Biochemist: The target is L-rhamnose mutarotase from Bacillota. How does a minibinder grip a site where small alanines lie among polar and charged side chains?

Target: MQRVSFVLNIRPEDHTEYIRRHEAVYPELLQAFGEVGIRTYSIFLHEGTLFAYMEVENYEQAQAQLASHEANQRWQAYMSDLLIVNAQGTTSALIPEVFHYHS

Starting binder: QPLMHFSPEKRRRLQQMINQIKMIRGMLRVLLERLQEDPGNKRIRRRIAALQEMLRQMMRELKEFLRSQ

Structure prediction before any mutation:
């Protein structure tokens, strides 16, 4: 099981719309998350920065499977107008885990 | 060149580029279908144009990556 975190950015004025869209994530996409081995996936929003956290069996494999998955492609096309492209030409950046507590 | 002997790091980089290209091409298919249903939609046209430029850049980077190996 891998713990993975990444950040994305939206314009501050798109805050409410980002939240609204996630009230109705496509059921087929939610099913695909389970099929590709994602066990937990949360997105936190603060001042235009989105902090995503997931627990996934194999991140590289899940990314490859989702890249060609129709439901994910539809969702990403739908969300593409809100996400800001960073200096590297992508919409997300992995961030390191600096502390983990497990009881 | 179909027989590439890449290090593990280069294979991961290649796979990442391929995943990005597959994602952008799929997004373009979706938006092009929506444009057929709503041909005057300037927001869809702008998103298509932006993704086409991203795809062109990703394809140039992939070609350079393969040439430099």
């Amino acid at each position: 099981m891998q713990r993975v975190s990444f950040v994305l950015n939206i314009r501050p004025e798109d805050h409410t719309e980002y939240i609204r869209r996630h009230e109705a994530v496509y059921p087929e996409l939610l099913q695909a998350f389970g099929e590709v081995g994602i066990r937990t996936y949360s997105i936190f929003l603060h001042e235009g920065t989105l902090f995503a956290y997931m627990e996934v069996e194999n991140y590289e494999q899940a990314q490859a499977q989702l890249a060609s998955h129709e439901a994910n492609q539809r969702w990403q096309a739908y969300m593409s107008d809100l996400l800001i492209v960073n200096a590297q030409g992508t919409t997300s950046a992995l961030i390191p885990e600096v502390f983990h507590y497990h009881s | 060149q179909p027989l590439m002997h890449f290090s593990p790091e280069k294979r991961r980089r290649l796979q990442q580029m391929i995943n990005q290209i597959k994602m952008i091409r799929g997004m373009l298919r979706v938006l092009l279908e929506r444009l057929q249903e709503d041909p005057g939609n300037k927001r869809i046209r702008r998103r298509i144009a932006a993704l086409q430029e991203m795809l062109r850049q990703m394809m140039r980077e992939l070609k350079e990556f393969l040439r430099s190996q």

Structural biologist: Mainly through its first helix, where binder N19, M23, M27, V30 and L31 cover a stretch from target A64 to A77. Every structure and outcome here is computed, not measured. Each trial modifies the baseline, the best design so far.

Biochemist: Would M23L/M27Q be a step backward?

Structural biologist: Yes, predicted binding worsens. Both lie in the first helix. Leucine keeps target Q73 and Q76 but loses A67. Glutamine still meets target Q76 and A77, though its amide may suit alanine's methyl less well than methionine does.

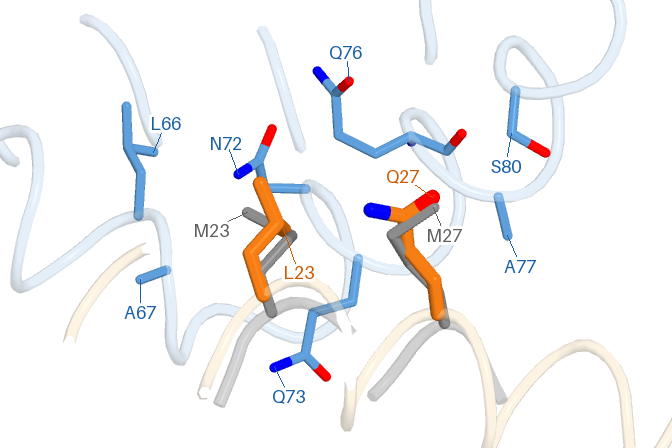
M23L/M27Q near target A67, Q73, Q76 and A77, with old side chains gray, new ones orange and target residues blue. Only one of the repeated predictions is pictured each time, with dashes for its possible hydrogen bonds; a bond that most other predictions lack is treated as absent in the text.

Biochemist: I'm tempted to drop Q20R/M23E/R47K. Would I miss a better binder?

Structural biologist: No, predicted binding falls sharply. The pose shifts: R20 settles against target T90, while K47, in the second helix, only grazes D81. E23 hydrogen-bonds to target N72 but leaves A67 and Q73, perhaps because charge suits that patch poorly.

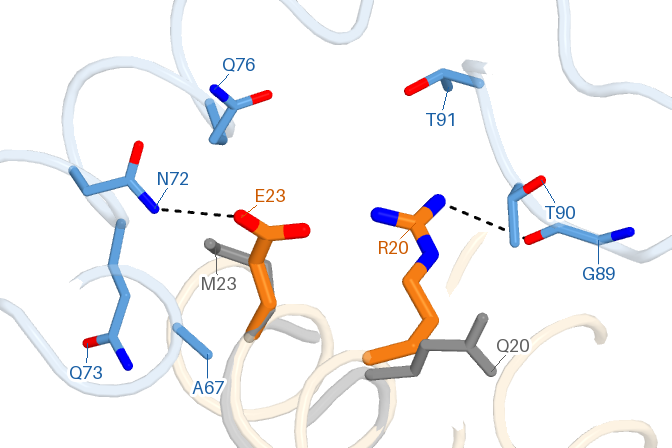
M23E/Q20R near target A67, N72, Q76 and T90.

Biochemist: Is K22V/V30F/R47H predicted to strengthen or weaken binding?

Structural biologist: Weaken it. V22 meets target S68, and H47 stays against D81. The bulkier F30 keeps target R74 but trades A77 for E70 and Q73. Leaving the alanine may be costly, though the substitutions can't be separated.

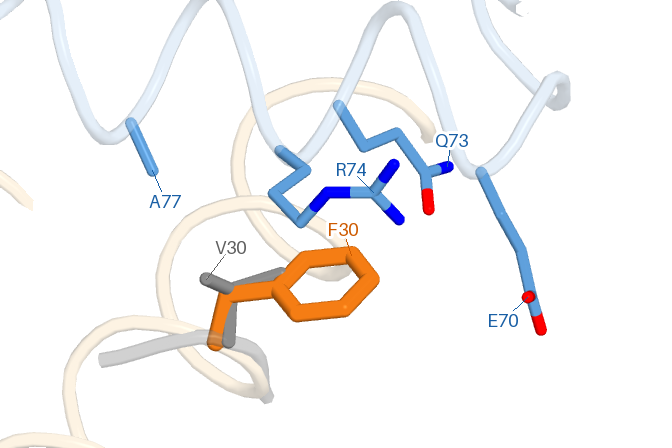
V30F near target E70, Q73, R74 and A77.

Biochemist: How does K22R/G26L/M54Q fare against the baseline?

Structural biologist: Far worse in the prediction, with no reliable pose. All three original residues only brush the target. G26 lies by target Q73, so there may be no room for leucine.

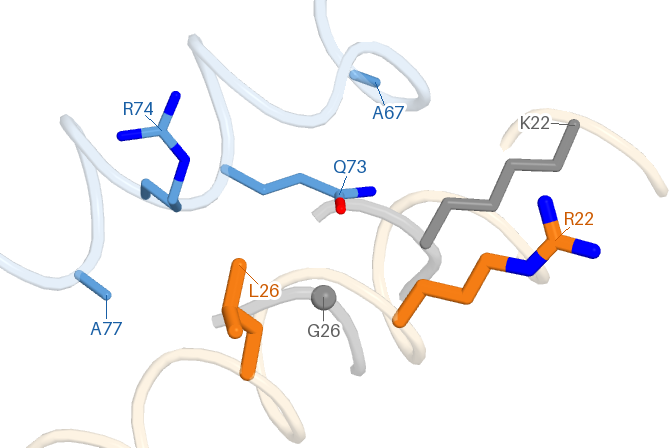
G26L/K22R near target A67 and Q73.

Biochemist: Predict the consequence of Q16R/A50K.

Structural biologist: Probably no change in engagement, so the baseline stands. Neither position had a steady contact. Now R16, in the first helix, forms a salt bridge with target E60, and K50, in the second, rests on V85. These additions don't explain the flat result.

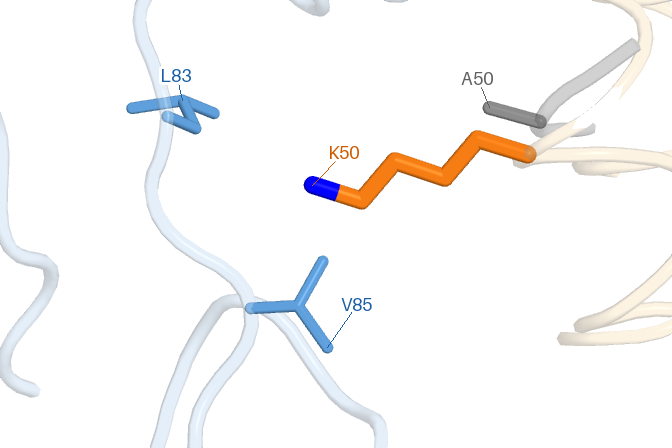
A50K near target L83 and V85.

Biochemist: Does M27S/V30Q raise binding?

Structural biologist: No, predicted binding drops steeply, and no convincing pose emerges. Both original side chains cover target A77. Shortening one and making both polar plausibly removes that hydrophobic cover.

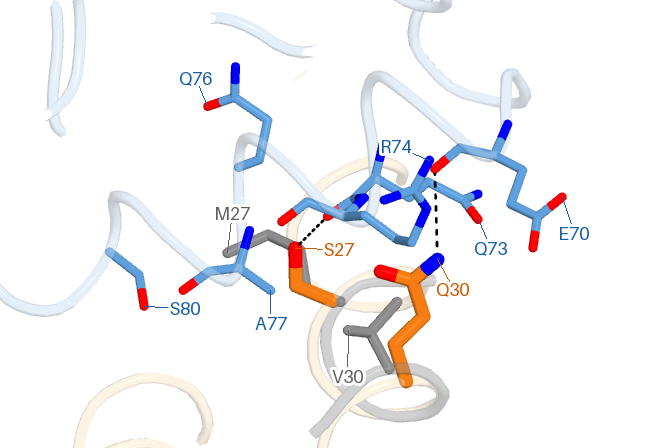
M27S/V30Q near target R74, Q76 and A77.

Biochemist: Would Q16R/M23L/E53R set the binder back?

Structural biologist: No, it's a predicted step forward, and becomes the baseline. R16 packs and pairs its charge with target E60, and L23 this time keeps all of methionine's partners, target A67, Q73 and Q76. Position 53, in the second helix, makes no steady contact either way. Q16R and M23L each appeared earlier without a gain, so credit belongs to the combination.

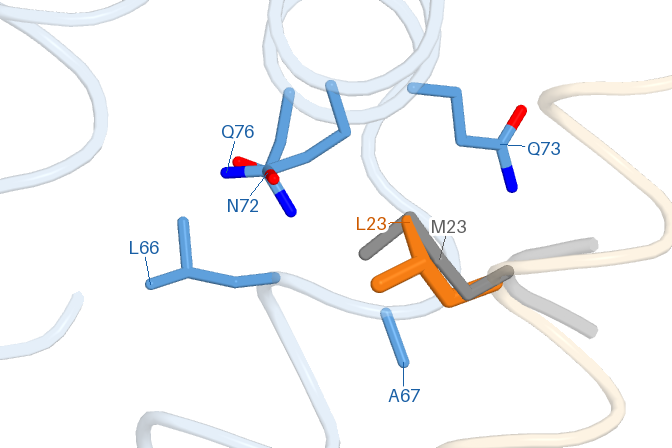
M23L near target A67, Q73 and Q76.

Biochemist: Would skipping Q20K/G26E mean missing a better binder?

Structural biologist: No, it's predicted to be much weaker, without a dependable pose. Q20 only skims target T90, and G26 skims Q73. Crowding at position 26 would fit both this and G26L, though neither was tried alone.

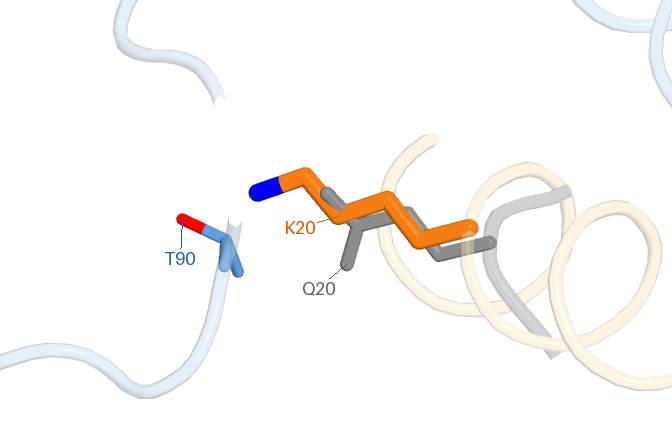
Q20K overlaid on the earlier pose, near target T90.

Biochemist: Should R16F/L23W/R29Y strengthen or weaken binding?

Structural biologist: It's predicted to weaken it greatly. F16 loses the salt bridge to target E60, and Y29 loses arginine's hydrogen bond to Q73. W23 hydrogen-bonds to the backbone of target Q63 but leaves Q73. Contacts elsewhere rearrange too, suggesting the rings disturb the fit.

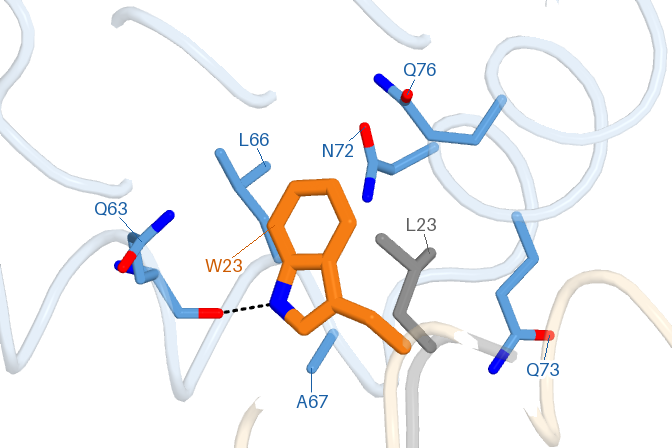
L23W near target Q63, A67, N72 and Q76.

Biochemist: How does R47Q/M54A/R56A compare with the baseline?

Structural biologist: About equally in the prediction, so it isn't adopted. All lie in the second helix. Q47 stays against target D81 and hydrogen-bonds to S80 and the A77 backbone. A54 gives up faint loop contacts, and position 56 has no steady partner. Gains and losses may cancel.

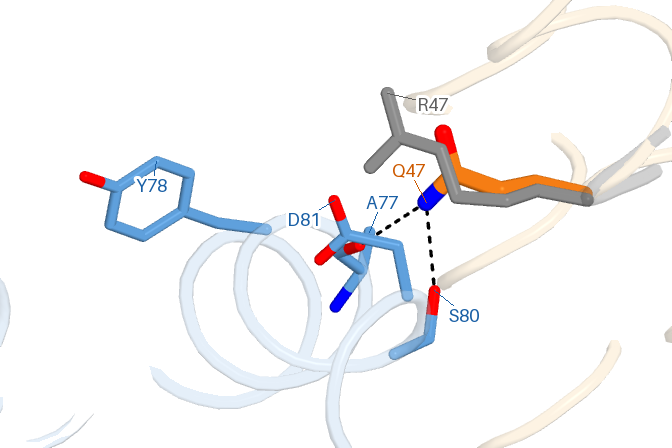
R47Q near target A77, S80 and D81.

Biochemist: What would R16L/L31F do to engagement?

Structural biologist: Probably weaken it. L16 packs against target Y59, E60 and Q63, with a backbone hydrogen bond to Q63, but cannot form a salt bridge. F31 meets target A77, as leucine did. The missing charge pair is a plausible cause.

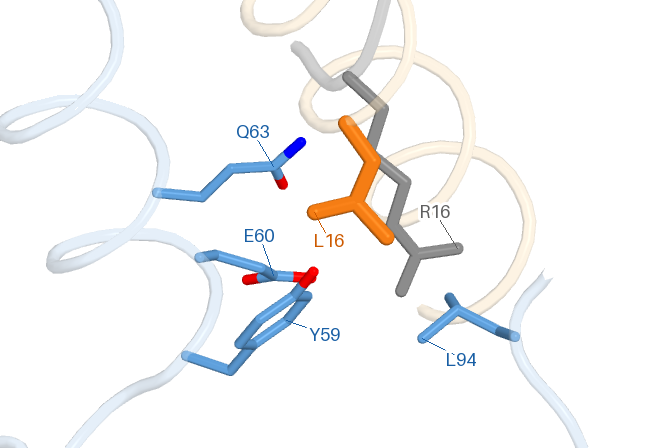
R16L near target Y59, E60 and Q63.

Biochemist: Say whether M27L/E61D raises binding.

Structural biologist: It doesn't; predicted binding is far lower. L27 keeps target Q76 and A77 and adds Q73, which binder L23 loses. D61, in the second helix, loses a faint contact with target Q88. Leucine's branching may fit poorly, but the contacts hardly explain so large a fall.

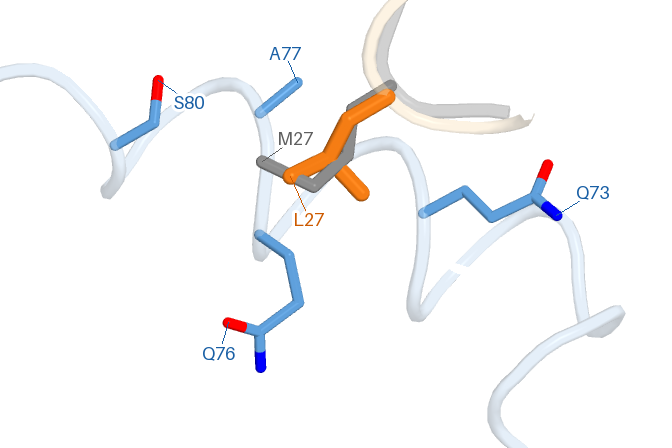
M27L near target Q73, Q76 and A77.

Biochemist: Would L23E/E61V be a step backward?

Structural biologist: Yes, a large predicted one, with no trustworthy pose. E61 only grazed target Q88, whereas L23 sat against A67, Q73 and Q76. Both trials with glutamate at 23 fare badly, suggesting a penalty for burying its charge.

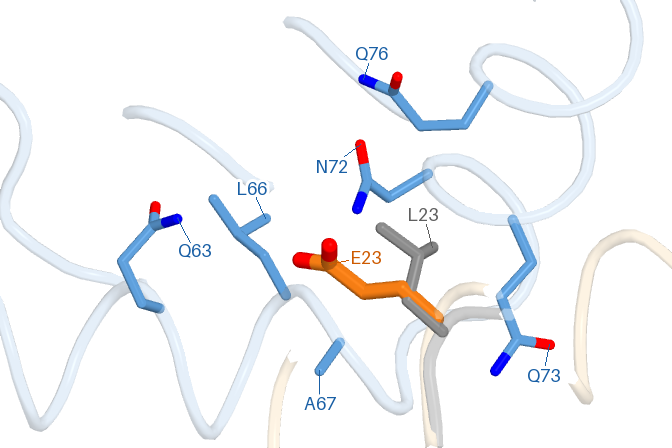
L23E overlaid on the earlier pose, near target A67, Q73 and Q76.

Biochemist: If I drop M27F/R47V/Q57A, do I miss a better binder?

Structural biologist: No, predicted binding declines drastically, and the pose is uncertain. A rigid ring may not fit where methionine meets target Q76 and A77. Valine also removes the positive charge beside target D81, and alanine shortens a side chain near Q88.

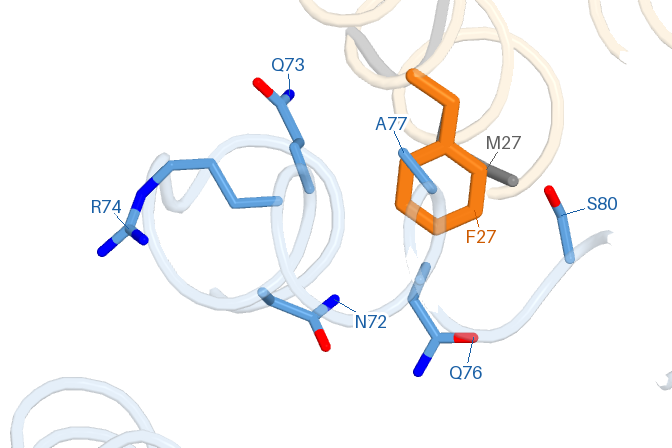
M27F overlaid on the earlier pose, near target Q76 and A77.

Biochemist: Is K22R/R29D/L31W predicted to tighten or loosen binding?

Structural biologist: Loosen it. R22 rests on target A67, and W31 keeps A77 while hydrogen-bonding to its backbone. The shorter, acidic D29 loses the hydrogen bond to target Q73, which may outweigh the additions.

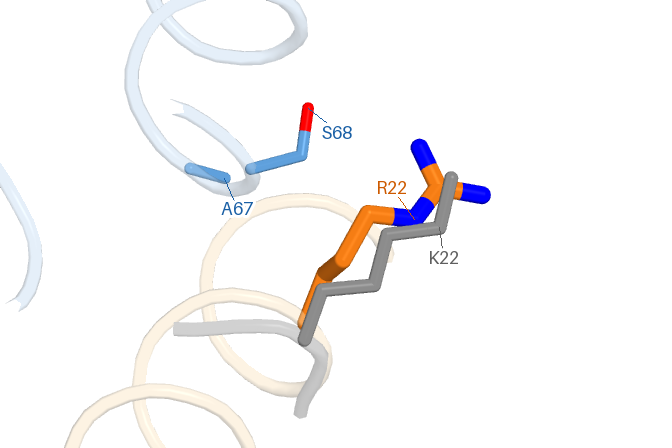
K22R near target A67 and S68.

Biochemist: How does M58Q/E61R fare?

Structural biologist: Better in the prediction, and it becomes the baseline. Both second-helix positions previously just brushed a target loop. Now Q58 hydrogen-bonds to the backbone of target Q88 and G89, and R61 to that of Q88. Binder Q57 also bonds to the target A87 backbone, and M54 packs against V85. Long polar side chains seem well matched to exposed backbone.

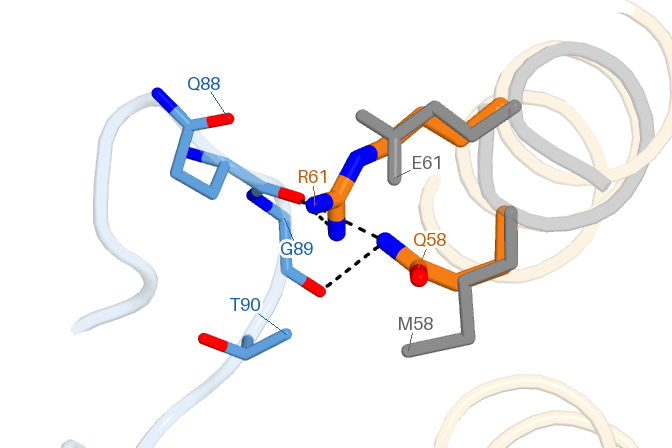
M58Q/E61R near target Q88, G89 and T90.

Biochemist: Predict the consequence of K22T/Q57V.

Structural biologist: Probably much weaker engagement. T22 sits more firmly against target A67 and S68, but valine's side chain cannot keep glutamine's hydrogen bond to the A87 backbone. Binder R43 also loses its salt bridge with target D81. Those polar losses may account for the decline.

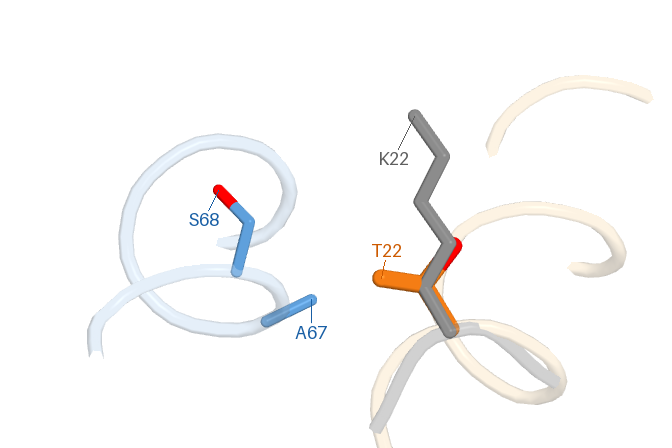
K22T near target A67 and S68.

Biochemist: Which design is best overall?

Structural biologist: The one carrying Q16R/M23L/E53R and M58Q/E61R. Its modelled interface is confident, and it's predicted to bind better than the start.

Final binder: QPLMHFSPEKRRRLQRMINQIKLIRGMLRVLLERLQEDPGNKRIRRRIAALQRMLRQQMRRLKEFLRSQ

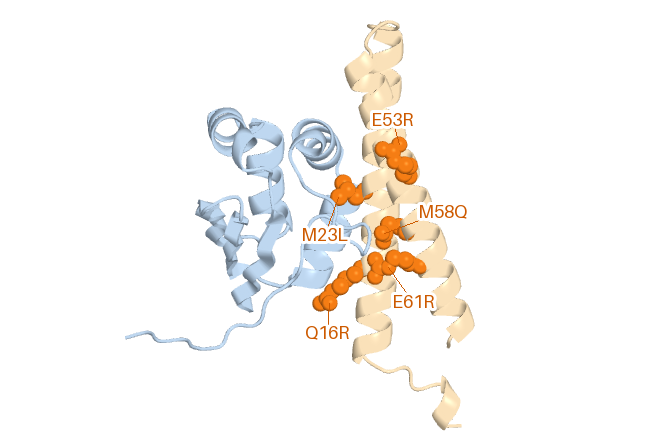
The final complex, with the target pale blue, the binder pale orange and substituted side chains as orange spheres.

Biochemist: So what does this target want?

Structural biologist: The predictions favor a nonpolar center with polar flanks. In the binder's first helix, that means leucine or methionine at 23 against target A67, Q73 and Q76, with M27, V30 and L31 around target A77. Toward one end, binder N19 covers target A64 and A67, and R16 pairs with E60.

In the second helix, binder R43 and R47 pair with target D81, although glutamine at 47 appears tolerable. Long hydrogen-bonding side chains at 57, 58 and 61 suit the target backbone from A87 to G89.

The predictions disfavor glutamate at 23, replacing G26 or M27, aromatic rings at 23, 30 or 31, and giving up R16, R29 or Q57. Since substitutions always came in groups, each single-position preference remains an inference.